Round-by-Round Changes to a Minibinder for an Alphaproteobacterial Metal-Binding Protein

The target is a metal-binding protein from Alphaproteobacteria; the sequence shown may be one domain of it.

Target sequence: MAAPGVTVFVCVSCRDGGDADMRPGALLLEALRARLTERKLDIAVEPVECLAVCKRPATVAFAGDGKWTYVIGDLDGGVHVDELIDSAQSFAATDNGIVAWKDRPACFKKGVVSRTPPLR

Starting binder sequence: SFNYSDESDFKGVLNAIEIEDDDNLIEMIEDLIEDFKREGSPLIERLIITAIDVLIRRRRRRQ

The predicted pose of the binder on its target:
């Protein structure tokens, strides 16, 4: 099986600073998986304990072989799920993980936290 | 689109200006100019100036 063009890592451990019992990433992961099923899309999605960006929950990372890894924060499972899926599809379609700015939905413009070069 | 008066949106775009490569930074500037034509906001003007300053700083480092 060929490596996927994107894996979406969802941080599930960070709490909302205003509500210690809320884990926005866990809610985002549930919403994301439900929506992928509804849309019949086969995008790789995996939980991760922390992406070290707990000041901007919820957070995800887009990764793929030979691609820049992008970390995106300030995501809301009630608002951004379709934009996030569209962003992941655009990322998957790139050779290097850099989606042209004009092709990004708002969540992938205003939420960018960092980018890390590919290992090779 | 963005609400540039929202602190979170403004800081998000400002952070992206520092992160993105030159090709995307140029596209960001083009988008900011179009938004400025619609709104005329001083906040958008500041983002444009900041993005141009980043491009200038990067050019100087390559020399």
């Amino acid at each position: 099986m060929a490596a996927p063009g994107v894996t979406v890592f969802v941080c599930v451990s960070c709490r909302d600073g205003g509500d210690a019992d809320m884990r926005p990433g866990a809610l985002l992961l549930e919403a994301l998986r439900a929506r992928l099923t509804e849309r019949k899309l086969d995008i790789a999605v995996e939980p991760v304990e922390c992406l070290a960006v707990c000041k901007r929950p919820a957070t995800v990372a887009f990764a793929g072989d030979g691609k820049w890894t992008y970390v995106i924060g300030d995501l809301d499972g009630g608002v951004h799920v379709d934009e996030l899926i569209d962003s992941a599809q655009s990322f998957a379609a790139t050779d290097n993980g850099i989606v042209a700015w004009k092709d990004r939905p708002a969540c992938f413009k205003k939420g960018v936290v960092s980018r890390t070069p590919p290992l090779r | 689109s963005f609400n540039y008066s929202d602190e979170s949106d403004f800081k998000g775009v400002l952070n992206a200006i520092e992160i993105e490569d030159d090709d995307n930074l140029i596209e960001m500037i083009e988008d900011l100019i179009e938004d400025f034509k619609r709104e005329g906001s001083p906040l958008i003007e500041r983002l444009i100036i900041t993005a141009i300053d980043v491009l200038i700083r990067r050019r100087r480092r390559r020399q």

The structures came from a prediction model, and each effect was worked out by comparing that model's interface scores, so nothing here was measured.

Round 1. On this binder, D9N was predicted to bind the target more loosely than the parent, meaning the best design so far, which here was the starting design. Asp9 sat on the binder's first helix, where it lay against the target's Lys110 and formed a salt bridge with it. Asn9 came only marginally close to that lysine, and the binder's Glu20 also lost its packing against the target's Trp101. The likely reason is charge: asparagine is about the same size as aspartate but neutral, so it cannot pair with a lysine in the same way. The parent was kept.

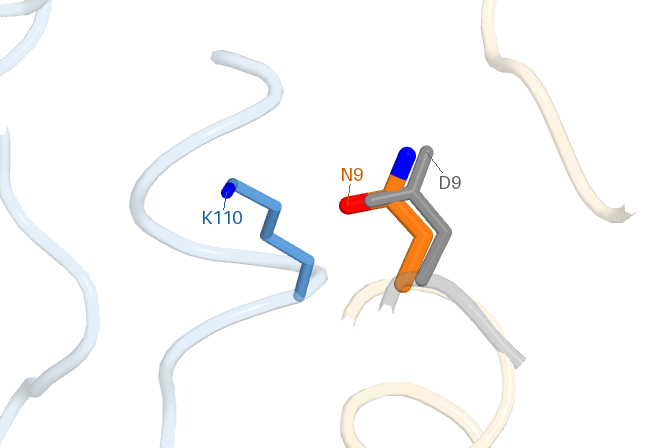
D9N on the binder's first helix, with the old side chain in gray, the new one in orange and the target's Lys110 in blue. Each close-up shows one of several predicted models, with close polar atoms joined by dashes; a bond that most other predictions lack is treated as absent in the text.

Round 2. The K11N variant's predicted binding to the target paralleled the parent's. Lys11 was also on the first helix, but it had no lasting contact with the target, and neither did Asn11. The change removed a positive charge and shortened the side chain, yet it did so away from the interface, which probably explains why so little happened. With no gain to keep, the parent stayed as it was.

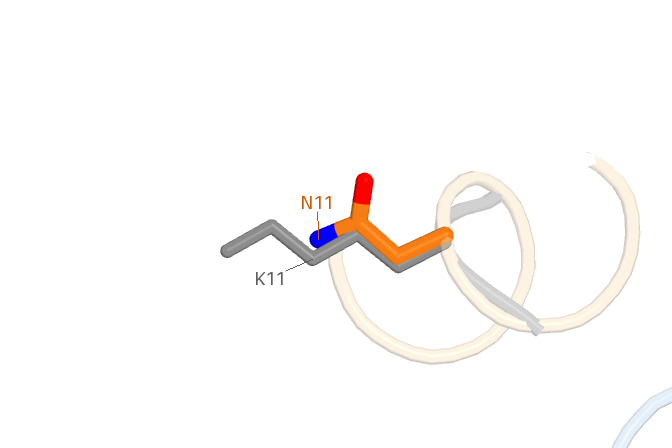
K11N on the binder's first helix, where no target residue is close enough to be drawn.

Round 3. After F2M/G12P/E20H, the binder was predicted to bind far more loosely. In the parent, Phe2, in the loop before the first helix, covered the target's Ala106, Lys109 and Lys110. Gly12, on the first helix, only skirted Arg56, Lys109 and Lys110. Glu20, in the loop after that helix, hydrogen-bonded to Tyr70, lay against Tyr70 and Trp101, and formed a salt bridge with Arg104. The model could not place the variant reliably, so its new contacts cannot be read. Proline often disturbs a helix and histidine lacks glutamate's negative charge, but with three changes made together, the blame cannot be assigned. None was carried forward.

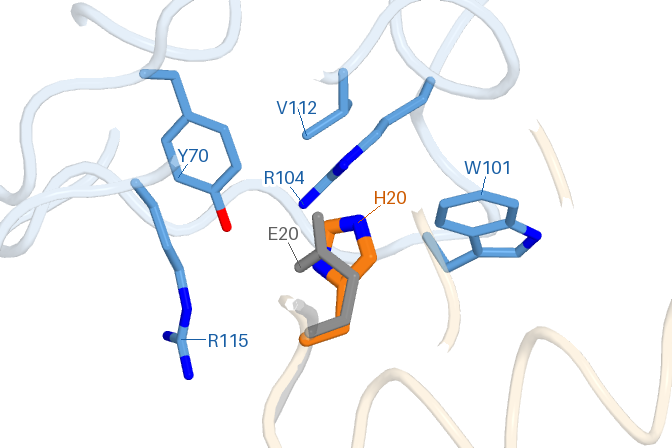
E20H in the binder's loop, laid onto the earlier design's pose, with the target's Tyr70, Trp101, Arg104, Val112 and Arg115.

Round 4. With A16Q in place, computed binding to the target was greatly diminished. Ala16 was a small residue on the binder's first helix, resting against the target's Trp101. No trustworthy placement was found for the variant, so what Gln16 would touch is unknown. A plausible reading is that the helix lies too close to the target here for a side chain as long as glutamine's. The parent still carried Ala16 into the next round.

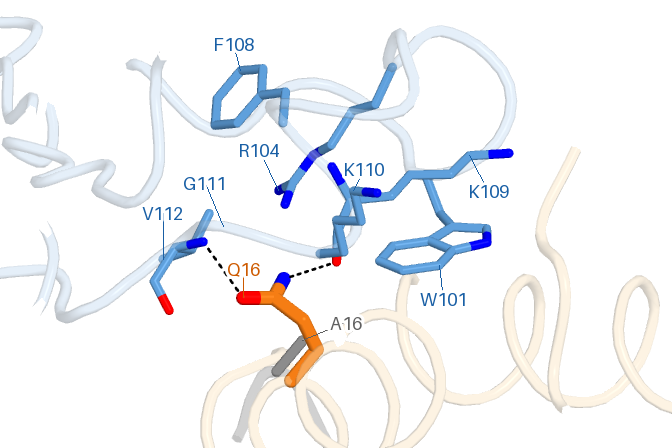
A16Q on the binder's first helix, with the target's Trp101, Arg104, Phe108, Lys109, Lys110, Gly111 and Val112.

Round 5. Next to the parent, the I19W variant was predicted to bind the target much worse. Ile19, near the end of the first helix, nestled against the target's Val112, Val113, Ser114 and Arg115, while its backbone hydrogen-bonded to Arg115. With Trp19 the model again gave no dependable pose. Tryptophan is hydrophobic too, so bulk is the likelier problem: the space that held isoleucine may not admit a large double ring. The change was dropped.

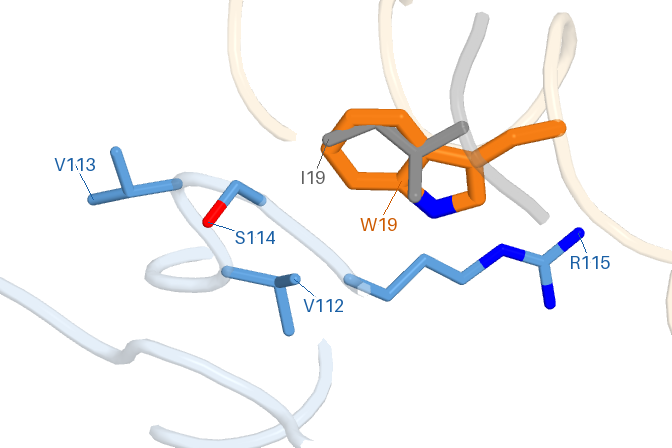
I19W on the binder's first helix, with the target's Val112, Val113, Ser114 and Arg115.

Round 6. The combined change E27Q/D31E/L43H gave a binder predicted to hold the target more tightly. Positions 27 and 31 were both on the second helix. Glu27 had hydrogen-bonded to the backbone of the target's Trp101 and Lys102 while lying against both, and Gln27 did the same. Asp31 had hydrogen-bonded to Trp101 and formed a salt bridge with Lys109; Glu31, equally charged but slightly longer, kept both. Position 43, on the third helix, had no steady target contact before or after. The contacts therefore do not explain the gain, and it cannot be credited to any one change. All three were carried forward in the new parent.

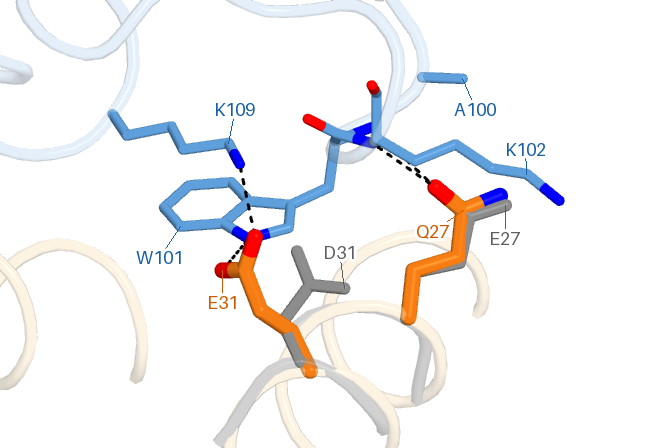
E27Q and D31E on the binder's second helix, with the target's Ala100, Trp101, Lys102 and Lys109.

Round 7. The F2L variant's predicted binding to the target outperformed the parent's. Phe2 in the binder's first loop had been lying against the target's Lys109 and Lys110, and Leu2 covered the same two lysines. Elsewhere, the binder's Asp21 gained packing against the target's Ile98. Leucine is smaller and more flexible than phenylalanine, which may let it settle better over the lysine side chains, though the contacts alone do not prove it. Leu2 joined the parent.

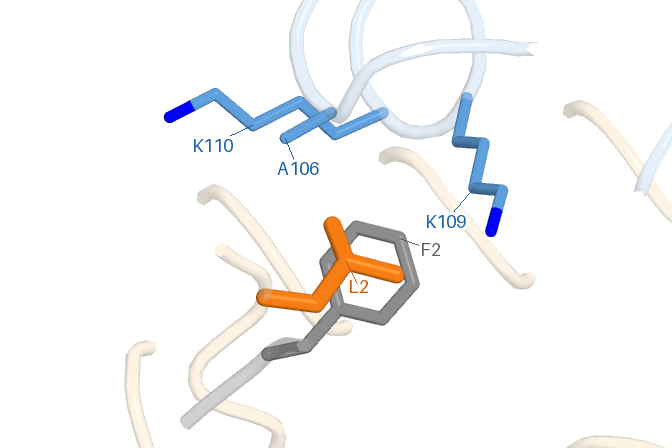
F2L in the binder's first loop, with the target's Ala106, Lys109 and Lys110.

Round 8. After N24F, the binder was predicted to bind more loosely. Asn24, on the second helix, had hydrogen-bonded to the backbone of the target's Val99 and Trp101 and lain against Ala100 and Trp101. Phe24 touched more of the target, reaching Ile98, Ala100, Trp101 and Arg104, but its side chain cannot hydrogen-bond as asparagine's does. Around it, Asp9 gained packing on Lys110, Val13 on Trp101, and Glu20 a salt bridge with Arg115, while Ala16 and Glu20 let go of Trp101 and Ile19 of Ser114. The lost hydrogen bonds probably outweighed the added surface. Asn24 remained in the parent.

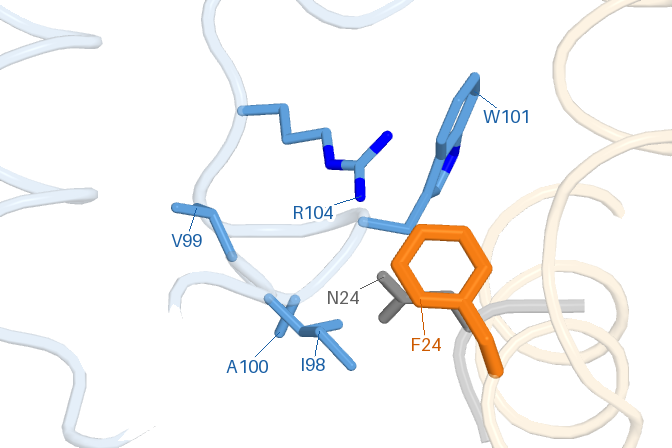
N24F on the binder's second helix, with the target's Ile98, Val99, Ala100, Trp101 and Arg104.

Round 9. With E20L, predicted target binding was diminished. Glu20 had joined a hydrogen bond to the target's Tyr70, a salt bridge with Arg104 and packing on Tyr70 and Trp101. Leu20 kept only the contact with Trp101. The binder's Asn15 also lost its hydrogen bonds to the backbone of Val112 and Val113, and Ala16 its hold on Trp101, while Val13 gained packing on Lys110. An uncharged leucine cannot answer the positive charge of Arg104, which likely accounts for much of the loss. The parent kept its glutamate.

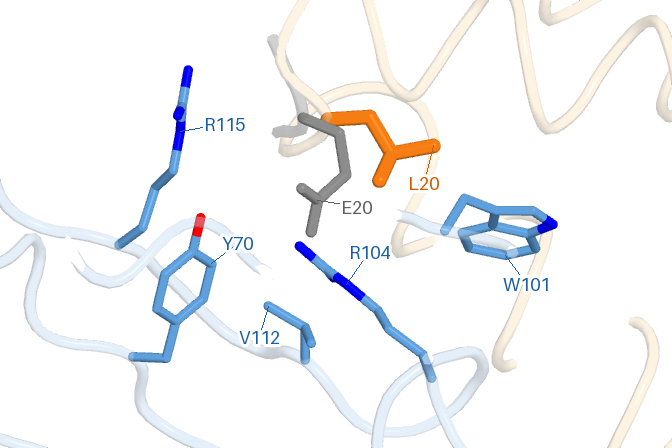
E20L in the loop after the binder's first helix, with the target's Tyr70, Trp101, Arg104, Val112 and Arg115.

Round 10. Next to the parent, the D21S variant was predicted to bind the target equally well. Asp21, in the same loop as Glu20, had rested against the target's Ile98; the shorter Ser21 came only faintly near Ile98 and Arg115. The binder's Asn15 also lost its hydrogen bond to the backbone of Val113. Since these losses cost nothing noticeable, Asp21's contact was probably a minor one. The parent did not change.

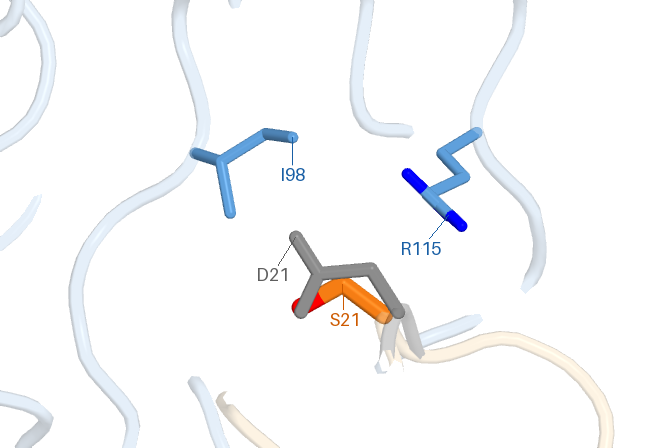
D21S in the loop after the binder's first helix, with the target's Ile98 and Arg115.

Round 11. On this binder, Y4F was predicted to bind the target more tightly. Tyr4 lay in the first loop without steady contact to the target, and Phe4 had none either. The change amounts to removing one hydroxyl group. Elsewhere the binder even lost contacts: Asn15's hydrogen bond to the backbone of the target's Val113, and Asp21's packing on Ile98. Nothing at the interface explains the improvement, so its cause stays open. Phe4 became part of the parent.

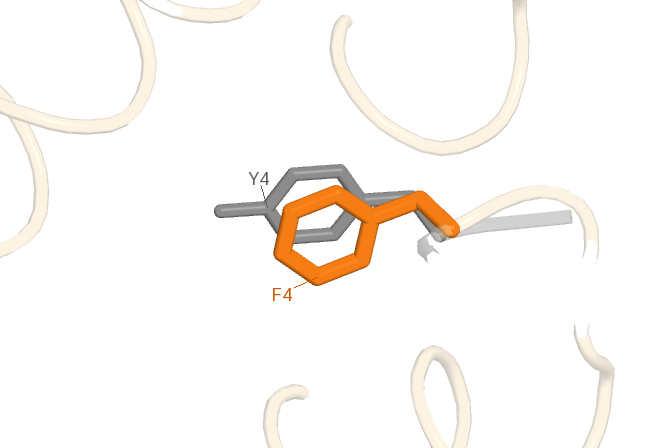
Y4F in the binder's first loop, where no target residue is close enough to be drawn.

Round 12. The N24Y variant's predicted binding to the target underperformed the parent's. Asn24 was still hydrogen-bonded to the backbone of the target's Val99 and Trp101. Tyr24 gave up both bonds, hydrogen-bonding to Arg104 instead and lying against Ala100, Trp101 and Arg104. Nearby, Leu2 and Glu31 gained packing on Trp101 and Asp9 on Lys110, but Ala16 and Glu20 lost theirs on Trp101, and Glu31 lost its hydrogen bond there. As with phenylalanine, an aromatic ring seems a poor exchange for asparagine's backbone bonds. The parent held its place.

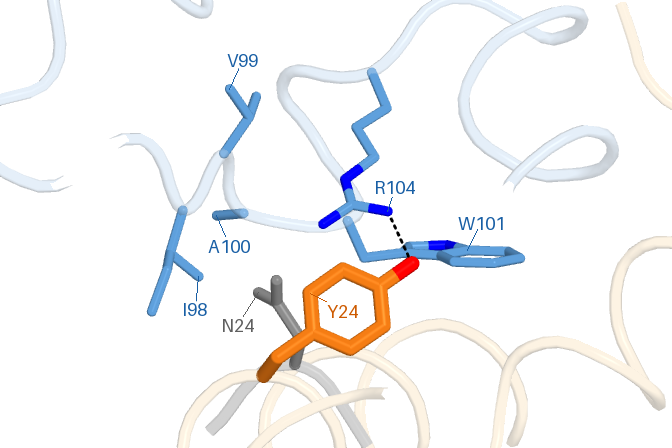
N24Y on the binder's second helix, with the target's Ile98, Val99, Ala100, Trp101 and Arg104.

Round 13. After A16F, the binder was predicted to bind far more loosely. Ala16 had rested on the target's Trp101. Phe16 instead lay against Val112, Val113 and Ser114, the very residues from which the binder's Ile19 was now displaced; Gln27 gained packing on Trp101. The large ring apparently took over ground that isoleucine had covered, rather than adding to it. That agrees with the idea of limited room at this position. Ala16 was retained.

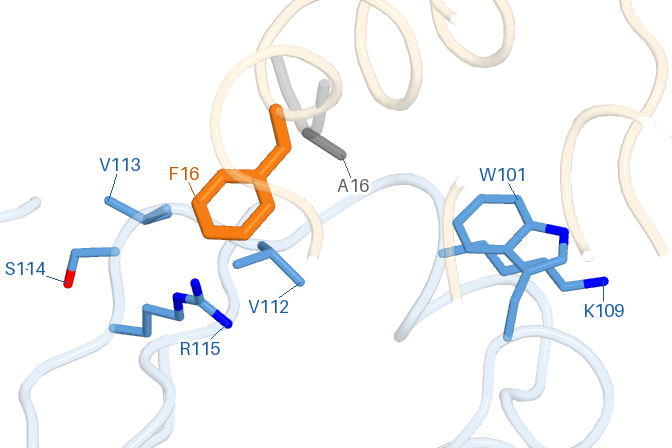
A16F on the binder's first helix, with the target's Trp101, Lys109, Val112, Val113, Ser114 and Arg115.

Round 14. With E20F, computed binding to the target was severely diminished. The parent's Glu20 hydrogen-bonded to the target's Tyr70, formed a salt bridge with Arg104 and packed against Tyr70 and Trp101. The model offered no reliable pose for Phe20, so its contacts are unknown. Phenylalanine might suit the neighbouring aromatics, but it has no charge to offer Arg104, the same shortfall as leucine. Glu20 stayed.

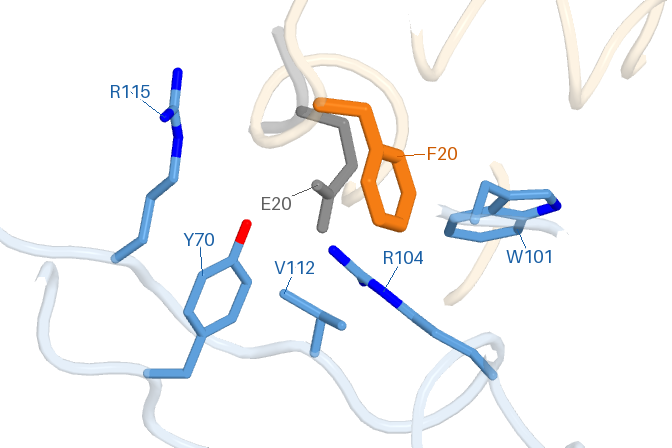
E20F in the loop after the binder's first helix, laid onto the earlier design's pose, with the target's Tyr70, Trp101, Arg104, Val112 and Arg115.

Round 15. Next to the parent, the Q27Y variant was predicted to bind the target worse. Gln27, on the second helix, hydrogen-bonded to the backbone of the target's Trp101 and Lys102 and lay along Lys102. Tyr27 kept the contact with Lys102 and added Ala100, but made neither hydrogen bond. Losing those bonds is the likeliest cost, much as at position 24. Gln27 was left in place.

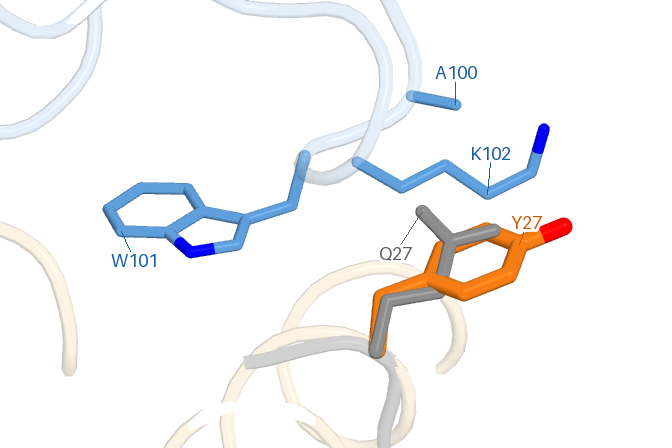
Q27Y on the binder's second helix, with the target's Ala100, Trp101 and Lys102.

Round 16. On this binder, L2F was predicted to bind the target more loosely. Leu2 and Phe2 both covered the target's Ala106, Lys109 and Lys110, and the binder's Glu31 gained packing on Trp101. The contacts do not account for the drop, but it mirrors round 7, where the opposite exchange was favored. Leucine remained at position 2.

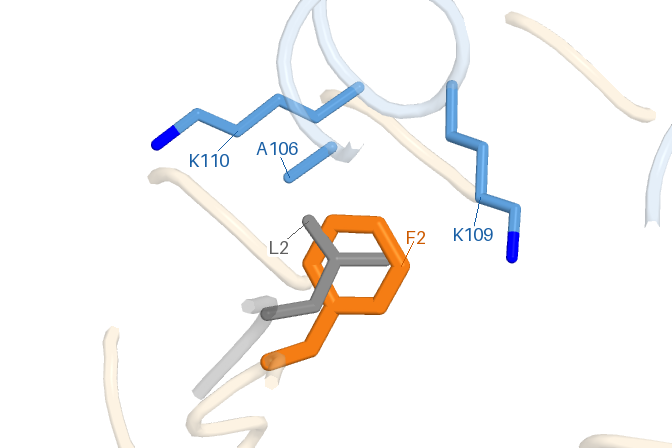
L2F in the binder's first loop, with the target's Ala106, Lys109 and Lys110.

Round 17. The S1P/I19M/E20A variant's predicted binding to the target fell far short of the parent's. Ser1 had only grazed the target's Ala106, and Pro1 had no steady contact. Met19 kept its packing on Val112, Val113 and Ser114 and its backbone hydrogen bond to Arg115, but no longer packed against Arg115. Ala20 touched nothing steadily, so every contact of Glu20 was gone. Asp9 gained packing on Lys110, and Gln27 and Glu31 on Trp101. Losing glutamate's charge fits the earlier rounds at position 20, but the three changes were not separated. The parent stood.

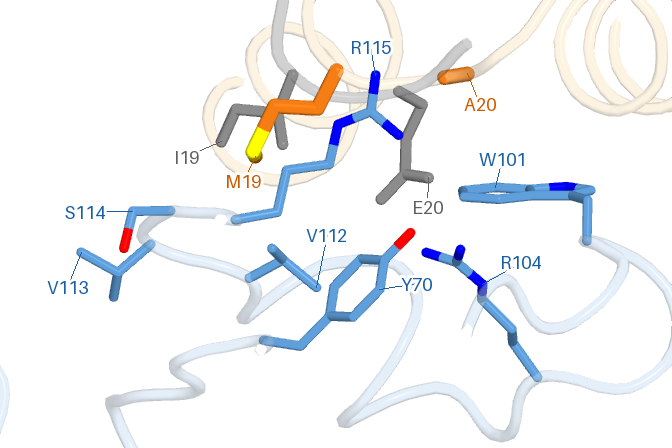
I19M and E20A on the binder, with the target's Tyr70, Trp101, Arg104, Val112, Val113, Ser114 and Arg115.

The overall best was the design from round 11, which carried E27Q/D31E/L43H, F2L and Y4F. It was predicted to bind the target far better than the starting design.

Final binder sequence: SLNFSDESDFKGVLNAIEIEDDDNLIQMIEELIEDFKREGSPHIERLIITAIDVLIRRRRRRQ

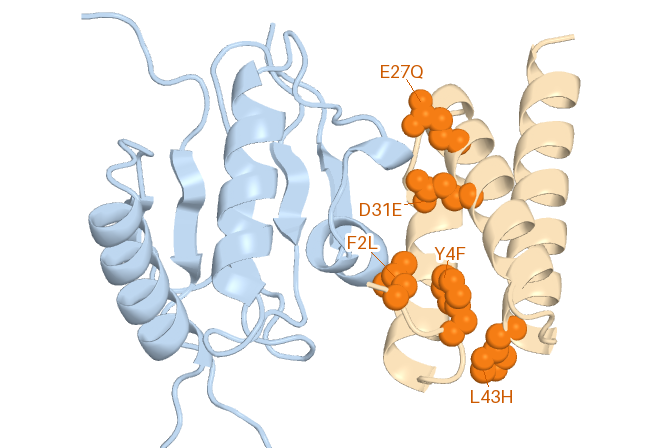
The whole final complex, with the target in pale blue, the binder in pale orange and the side chains that differ from the start as orange spheres.

What the predictions favor is a binder that meets this target's positive charges with acids and its exposed backbone with amides. Position 20 calls for glutamate, facing Tyr70, Trp101 and Arg104; every uncharged replacement tried alone lost ground. Aspartate at 9 suits Lys110. An acid at 31 pairs with Lys109, though the step from aspartate to glutamate was never tested alone. Asparagine at 24 and glutamine at 27 hydrogen-bond to the backbone around Trp101, and aromatic residues there gave those bonds up. Glutamate at 27 made the same bonds, so a preference for glutamine over it is unproven.

Where the first helix meets the target, position 16 should stay small, and isoleucine at 19 fits the stretch from Val112 to Arg115. Tryptophan there looks too large, while methionine was tried only in company. Leucine at 2 is favored over phenylalanine against Lys109 and Lys110. Positions 11 and 21 tolerated the changes tried, and phenylalanine at 4 was favored for reasons the contacts do not show. Above all, avoid trading a charge or a backbone hydrogen bond for mere bulk: a larger side chain sometimes touched more of this target and was still predicted to bind it worse.